The target is a Clp protease sequence from Actinomycetes, possibly a single domain. Its site combines charged and hydrophobic helical surfaces with nearby loops.

Target sequence: MFERFSTEAREVVKAAQEEARSRGDRGIGTEHLLFALTRNEGPAGEALRGCGVFRGAAGDAVDALPDRDGLDAEALRVLGIDIDAVRDAAEDAFGPGALDAPRGPRRDRAPKGHIPFKPESKKVLELSLRQSLRLKHKYIGSGHILLGLLQDRRVPAARALTGAGVNLDALCDDVTRRIPPQAA

Starting nanobody: QWQLVESGGGLVQAGGSLRLSCTASGRLSSFVIMGWYRQTAGNEREWVAFIYSFGVTEYADSVKGRFTISRDNAKNTVYLQMNSLKPEDTAVYYCARMDLLAESDDEALYWGQGTPVTVSS

Structure prediction before any mutation:
Amino acid sequence: MFERFSTEAREVVKAAQEEARSRGDRGIGTEHLLFALTRNEGPAGEALRGCGVFRGAAGDAVDALPDRDGLDAEALRVLGIDIDAVRDAAEDAFGPGALDAPRGPRRDRAPKGHIPFKPESKKVLELSLRQSLRLKHKYIGSGHILLGLLQDRRVPAARALTGAGVNLDALCDDVTRRIPPQAA
Amino acid sequence: QWQLVESGGGLVQAGGSLRLSCTASGRLSSFVIMGWYRQTAGNEREWVAFIYSFGVTEYADSVKGRFTISRDNAKNTVYLQMNSLKPEDTAVYYCARMDLLAESDDEALYWGQGTPVTVSS
């Protein structure tokens, strides 16, 4: 008997890749997991929408993060720094994907290929197993992924939720109540 | 081709200790959970201990405080230190590699051949 992602959890992971692709992002971050979870029809989506976090609200919350502004292309342009030139030089020196975009012509950006998980997202997915084990469940569903996302509250998705006024403790309690003890 | 090779099993008296080792013949990626399962005759395999890629460990309640899992990434090796062994720990111990993103059971969890452990009273 294994703790592995259920069909529901795999759909969340697939949807997170699609979210990253549609944004032109080169890595699957915790924000993309959050976006996918808001559309989930299982426990995670129900809990998020129950506290008002729909896909649009999640997008707004992520866009408001200071980390979103940390590499500020507009501020760099005011200083005369061309962000595309910096990206090109970094990719020439360190290979494709050194910053965020695929190397080469912009049409060669691999939004159609598999997009790797960022380290914080990998940790969230591993923590979903930990949450399943803590609850004595024998599967990993969307609710466990949400609990994993909320376990390290410094990850971008959790900070976005806090910045949007979500009570993360209450959200954890709510999604825990929604997770069935056995997969359907 | 992947292989997991367990060693360190054997016969030991109750109260004794054993250290199991598991060496992977293929590359361990940074997104791989390693662990140990065990199986007694007539029962399903049950998990014993996991170690996550970021170093955190989990233990089944029946072994907490007595067993310790660790990994040496340079050697592609995972260890299970088993202390204060009881006759109830008698089982075949399997090293396991988990890929949480795999689509099939065959890709999700790879097993070693198993190493028998017998704890005599």
């Amino acid at each position: 008997m294994f703790e592995r992602f259920s069909t529901e959890a795999r759909e969340v992971v697939k949807a997170a890749q699609e979210e990253a692709r549609s944004r032109g992002d080169r890595g699957i971050g915790t924000e993309h997991l959050l976006f996918a979870l808001t559309r989930n029809e299982g426990p995670a989506g129900e809990a998020l929408r129950g506290c008002g976090v729909f896909r649009g609200a999640a997008g707004d919350a992520v866009d408001a993060l200071p980390d979103r502004d940390g590499l500020d292309a507009e501020a760099l342009r005011v200083l005369g720094i061309d962000i595309d030139a910096v990206r090109d030089a970094a990719e020439d020196a360190f290979g494709p994907g050194a910053l965020d975009a695929p190397r080469g012509p912009r049409r060669d950006r691999a939004p159609k290929g598999h997009i790797p998980f960022k380290p914080e997202s990998k940790k969230v997915l591993e923590l979903s197993l930990r949450q399943s084990l803590r609850l004595k469940h024998k599967y990993i569903g969307s609710g466990h992924i949400l609990l994993g996302l909320l376990q390290d509250r410094r990850v971008p998705a959790a900070r976005a939720l806090t910045g949007a006024g979500v009570n993360l403790d209450a959200l954890c309690d709510d999604v825990t109540r929604r997770i069935p003890p056995q997969a359907a | 081709q992947w292989q997991l090779v367990e060693s360190g099993g054997g016969l030991v008296q109750a109260g004794g200790s054993l250290r199991l080792s598991c060496t992977a013949s293929g590359r361990l990626s940074s997104f791989v959970i390693m662990g140990w399962y065990r199986q007694t005759a007539g029962n399903e395999r049950e998990w014993v201990a996991f170690i996550y890629s970021f170093g955190v460990t989990e233990y089944a309640d029946s072994v907490k405080g007595r067993f310790t899992i660790s990994r040496d990434n340079a050697k592609n090796t995972v260890y299970l230190q088993m202390n204060s062994l009881k006759p109830e720990d008698t089982a075949v111990y399997y090293c396991a590699r988990m890929d949480l993103l795999a689509e099939s059971d065959d890709e999700a969890l790879y097993w070693g051949q198993g190493t028998p452990v017998t704890v005599s009273s």

Numbering is sequential along each chain, not by an antibody scheme. All structures and outcomes here are computed, not measured. Each round mutates the parent sequence, the best design so far.

## Round 1

Q: Binder I33 rests against target E126, and the A102 backbone hydrogen-bonds to target R10. Do I33->N and A102->Y damage the interface?

A: Yes, predicted binding suffers greatly. No reliable pose emerges, so neither the added polarity nor the added bulk can be singled out.

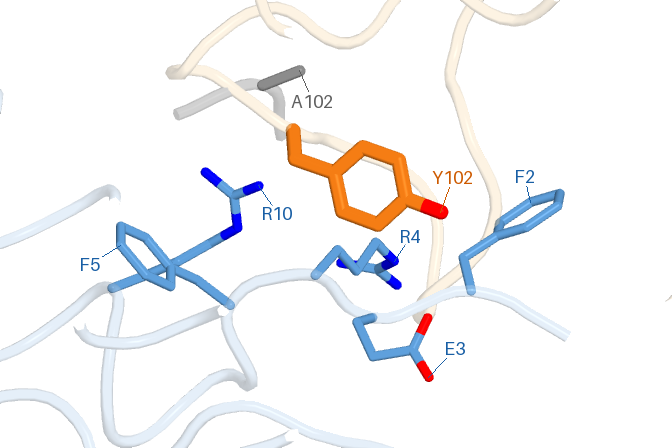
A102->Y, overlaid on the parent's pose near target R4, F5 and R10, with the old side chain gray, the new orange and the target blue. The close-ups each come from a single predicted structure, whose polar contacts are dashed; the description keeps to bonds found in a majority of the models.

## Round 2

Q: Consider F31->E, which replaces a ring lying against target K122, L125 and E126. Does it raise, lower, or preserve binding?

A: It raises predicted binding and is carried forward. E31 only grazes target E126, and binder D105 loses its salt bridge to target R4. Glutamate may suit the nearby lysine, but the contacts do not explain the gain.

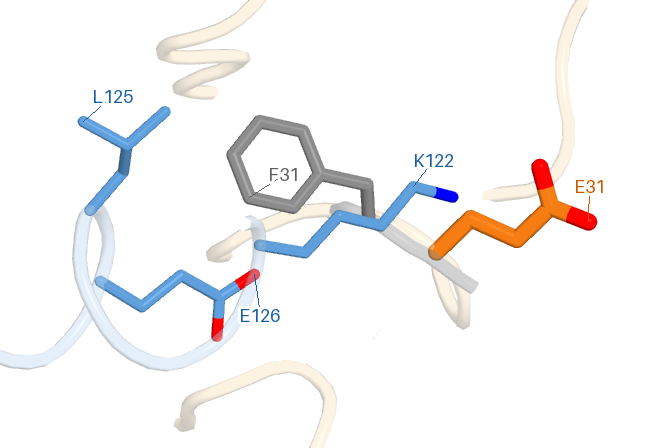
F31->E beside target K122, L125 and E126.

## Round 3

Q: Binder S53 hydrogen-bonds to target E126 through both backbone and side chain. Is the S53->L variant worse at binding than the parent sequence?

A: Yes, it is predicted to be far worse, with no dependable pose. Leucine lacks the hydroxyl and probably crowds this polar contact.

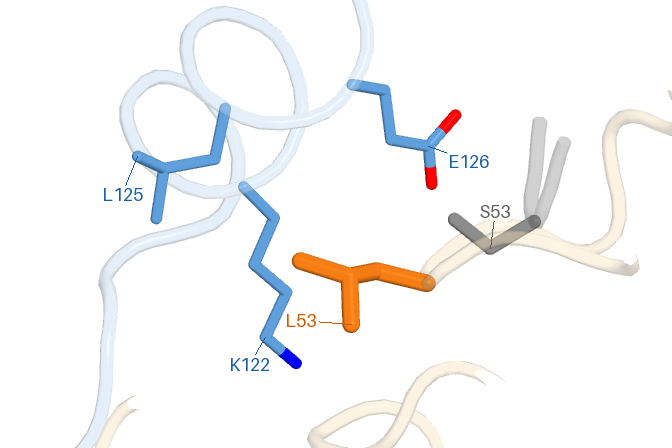
S53->L beside target K122, L125 and E126.

## Round 4

Q: Binder Y52 lies across target E126, L129 and R130, while D105 now pairs with target R10. Do Y52->W and D105->R harm the interface?

A: Yes, computed binding falls sharply, and the binder cannot be placed with confidence. An oversized ring, repulsion between arginines, or both could be responsible.

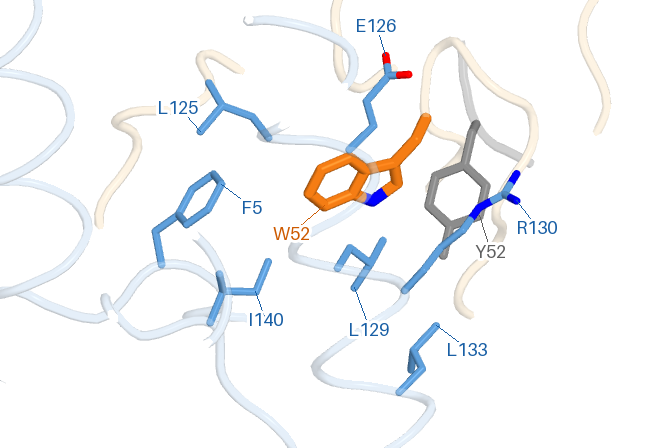
Y52->W near target E126, L129, R130 and L133.

## Round 5

Q: Binder V56 brushes target R130, and D105 forms a salt bridge with target R10. Do V56->L and D105->E raise, lower, or preserve binding?

A: They raise predicted binding, and both join the parent sequence. L56 packs against target R130, while E105 contacts target R10 without the salt bridge. Leucine's longer reach may help, though neither mutation is tested alone.

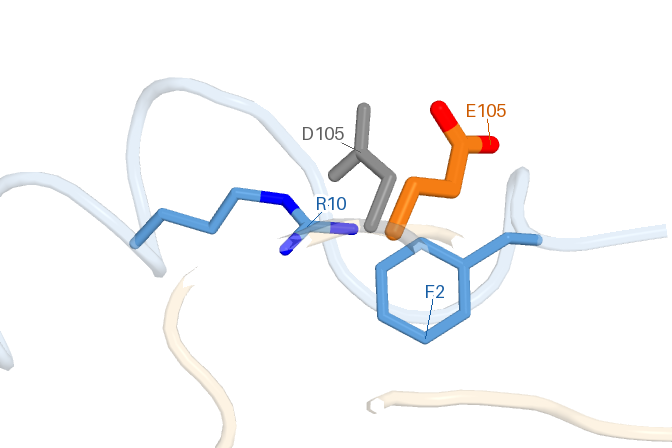
D105->E near target F2 and R10.

## Round 6

Q: Binder F54 covers target K123, E126 and L127. Is the F54->S variant worse than the parent sequence?

A: Yes, modelled binding is far worse. S54 scarcely reaches target E126, and binder L56 loses target R130. A new salt bridge from binder E31 to target K122 does not compensate, suggesting that the ring's broad coverage matters.

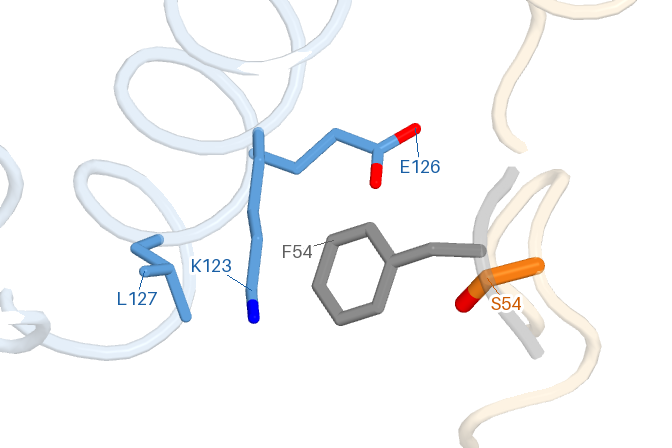
F54->S beside target K123, E126 and L127.

## Round 7

Q: Binder I33 touches target E126 and L129, L56 touches target R130, and L101 touches target F117. Would I33->D, L56->D and L101->F damage the interface?

A: Yes, binding is expected to suffer badly, and no convincing pose remains. Aspartate at 33 may repel target E126, but the other mutations could also contribute.

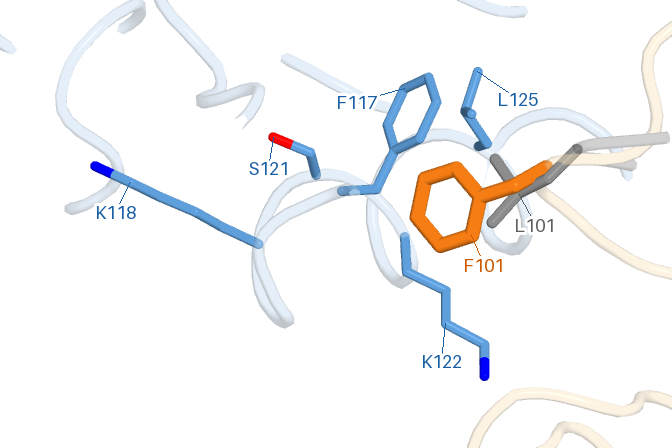
L101->F, overlaid on the parent's pose near target F117, K122 and L125.

## Round 8

Q: The binder's E31 backbone hydrogen-bonds to target K122, L56 leans on target R130, and A102 skims target R10. What do E31->F, L56->I and A102->G do to binding?

A: They lower predicted binding greatly. F31 packs against target K122 without the hydrogen bond, I56 and G102 make only marginal contact, and binder L100 loses target I140. Undoing round 2 plausibly accounts for some of the loss.

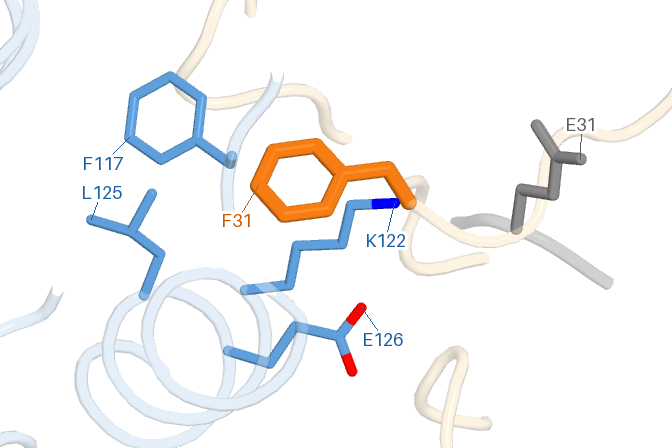
E31->F near target K122, L125 and E126.

## Round 9

Q: Binder I33, S53 and F54 surround target E126, with the serine supplying hydrogen bonds. Is a variant with I33->V, S53->A and F54->S worse than the parent sequence?

A: Yes, far worse in the prediction. V33 and A53 hardly reach the target, although S54 hydrogen-bonds to E126. All three side chains shrink, and round 6 suggests that losing the ring could suffice.

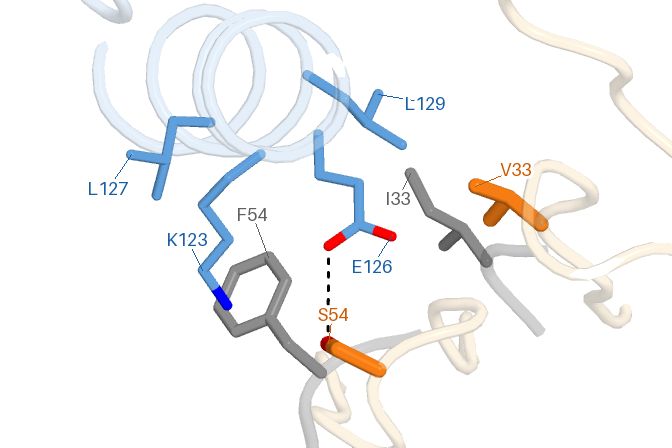
F54->S and I33->V near target K123, E126, L127 and L129.

## Round 10

Q: Binder Y52 packs against target E126, L129 and R130 and hydrogen-bonds to the R130 backbone. Does Y52->D damage the interface?

A: Yes, predicted binding drops steeply. D52 gains a salt bridge with target R130 but puts negative charge beside target E126. Repulsion and lost packing, including some by binder F54 and L56, probably outweigh the new pairing.

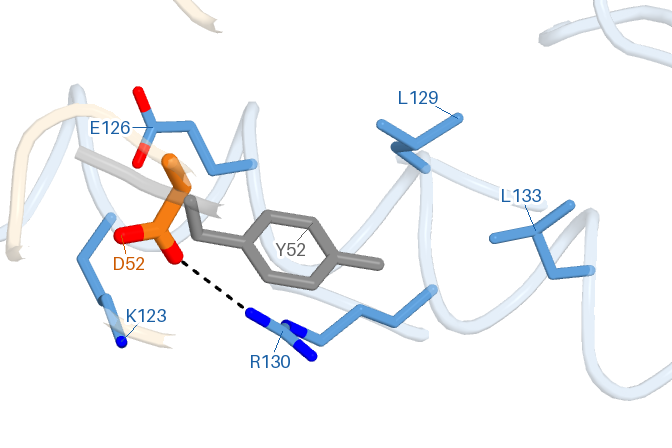
Y52->D beside target E126, L129 and R130.

## Round 11

Q: Consider I33->L, where the binder meets target E126 and L129. Does it raise, lower, or preserve binding?

A: It lowers computed binding. L33 keeps target E126 but loses L129, and binder E44 loses its salt bridge to target K138. Since these side chains are isomers, shape likely matters here.

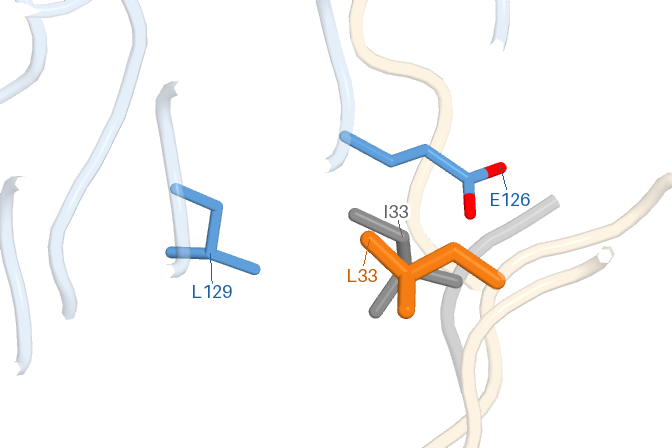
I33->L beside target E126 and L129.

## Round 12

Q: Binder I33 and F54 flank target E126, while L109 rests on target F2. Do I33->V, F54->S and L109->I make a worse binder than the parent sequence?

A: Yes, it is predicted to be much worse. I109 retains target F2, but V33 only grazes target L129. S54 hydrogen-bonds to target E126, apparently again a poor substitute for aromatic packing.

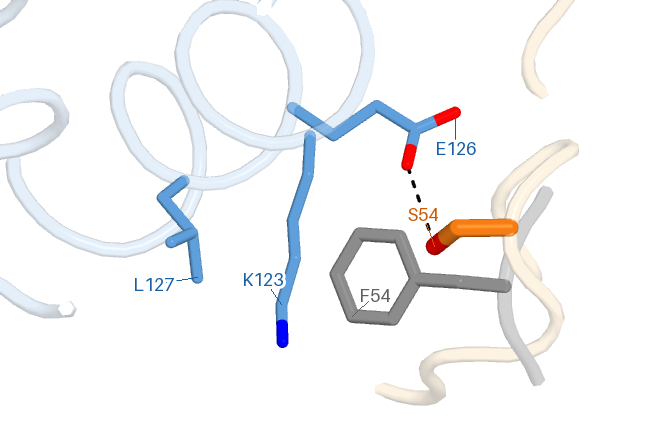
F54->S near target K123, E126 and L127.

## Round 13

Q: Binder L28 has no stable contact, E58 pairs with target R130, and L100 touches target F5, E126 and I140. Do L28->S, E58->D and L100->P damage the interface?

A: No, predicted binding improves, and all three are kept. S28 makes no lasting contact, D58 retains the salt bridge and touches target L133, and P100 sits against target F5 and L125. Elsewhere, binder E31 gains a salt bridge to target K122, R45 meets target F2, and the T57 backbone hydrogen-bonds to target R130. Proline may steady CDR3 and the shorter acid may seat CDR2 closer, but their effects are not separated.

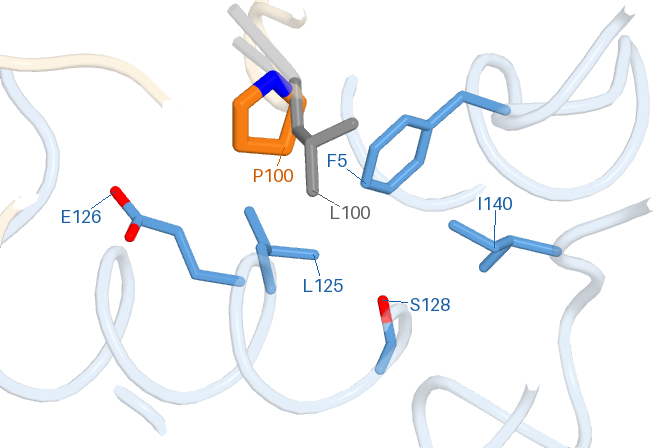
L100->P near target F5, L125, E126 and I140.

## Round 14

Q: Binder E31 holds target K122 by a salt bridge and a backbone hydrogen bond, and P100 contacts target F5 and L125. Do E31->W and P100->N raise, lower, or preserve binding?

A: They lower modelled binding sharply. W31 merely packs against target K122, while N100 keeps target F5 and hydrogen-bonds to the L125 backbone. Binder Y52 and T57 lose their hydrogen bonds to target R130. Lost charge pairing or a looser loop may be responsible.

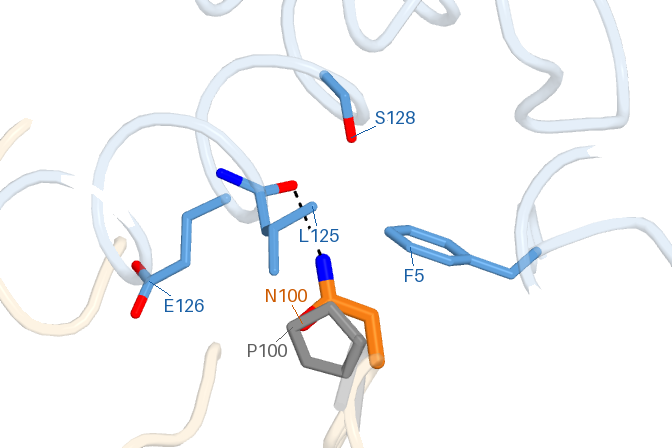
P100->N near target F5 and L125.

## Round 15

Q: Binder Y52 still spans target E126, L129 and R130. Is the Y52->G variant worse than the parent sequence?

A: Yes, predicted binding is far worse. G52 makes only faint contact with target E126, and binder F54 shifts from target L127 toward P119 and K122. The tyrosine probably helps position the whole loop.

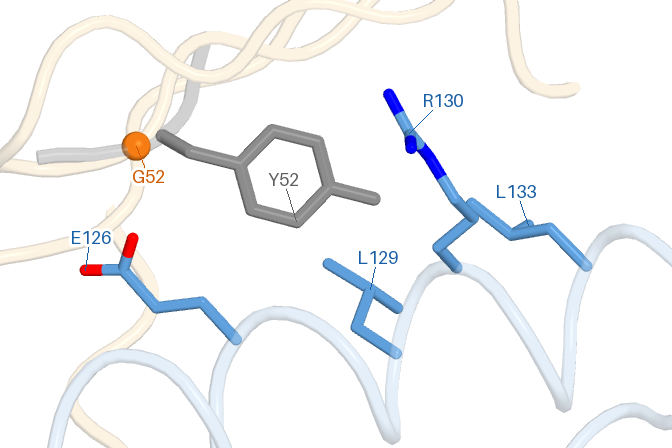
Y52->G beside target E126, L129, R130 and L133.

## Round 16

Q: Binder Y52, L56 and T57 all engage target R130, through packing or hydrogen bonds. Would Y52->N, L56->Y and T57->V harm the interface?

A: Yes, binding is expected to suffer heavily, and no reliable pose is found. Losing Y52 is a plausible cause given rounds 10 and 15, though it is not isolated here.

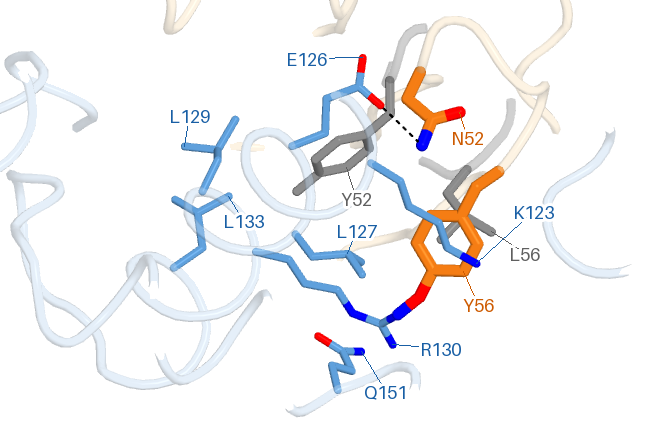
Y52->N and L56->Y near target E126, L129, R130 and L133.

## What the target favors

The best design comes from round 13 and is predicted to bind far better than the start. It carries L28->S, F31->E, V56->L, E58->D, L100->P and D105->E.

Final sequence: QWQLVESGGGLVQAGGSLRLSCTASGRSSSEVIMGWYRQTAGNEREWVAFIYSFGLTDYADSVKGRFTISRDNAKNTVYLQMNSLKPEDTAVYYCARMDPLAESEDEALYWGQGTPVTVSS

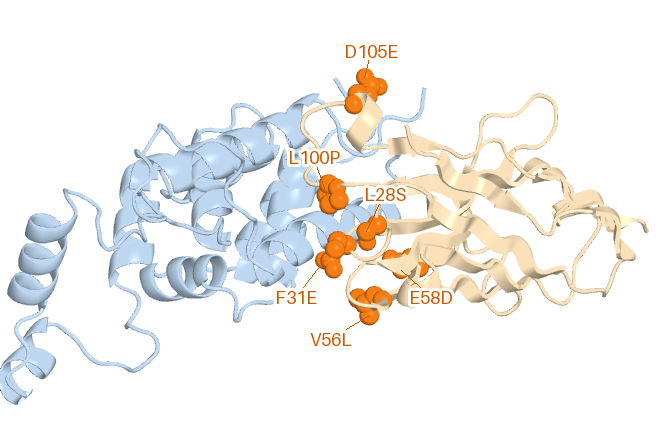
The final complex, with the target pale blue, the binder pale orange and side chains that differ from the start as orange spheres.

The predictions favor a binder whose CDR2 grips the target helix around E126 and R130: tyrosine at 52, a small hydrogen-bonding serine at 53 and phenylalanine at 54, supported by isoleucine at 33 in CDR1. Glutamate is preferred to phenylalanine at 31, near target K122.

Leucine at 56 and aspartate at 58 meet target R130, and proline at 100 meets target F5 and L125. These are favored only as parts of combined mutations, as are S28 and E105, the latter ending up near the like charge of target E3. Binder W47 and F50 cover target L133, and W111 covers target F2, though these aromatics are never varied.

The predictions argue against removing the rings at 52 and 54, putting a bulky hydrophobe at 53, or reshaping 33. At 52 and 54, a new salt bridge or hydrogen bond does not appear to repay the lost packing.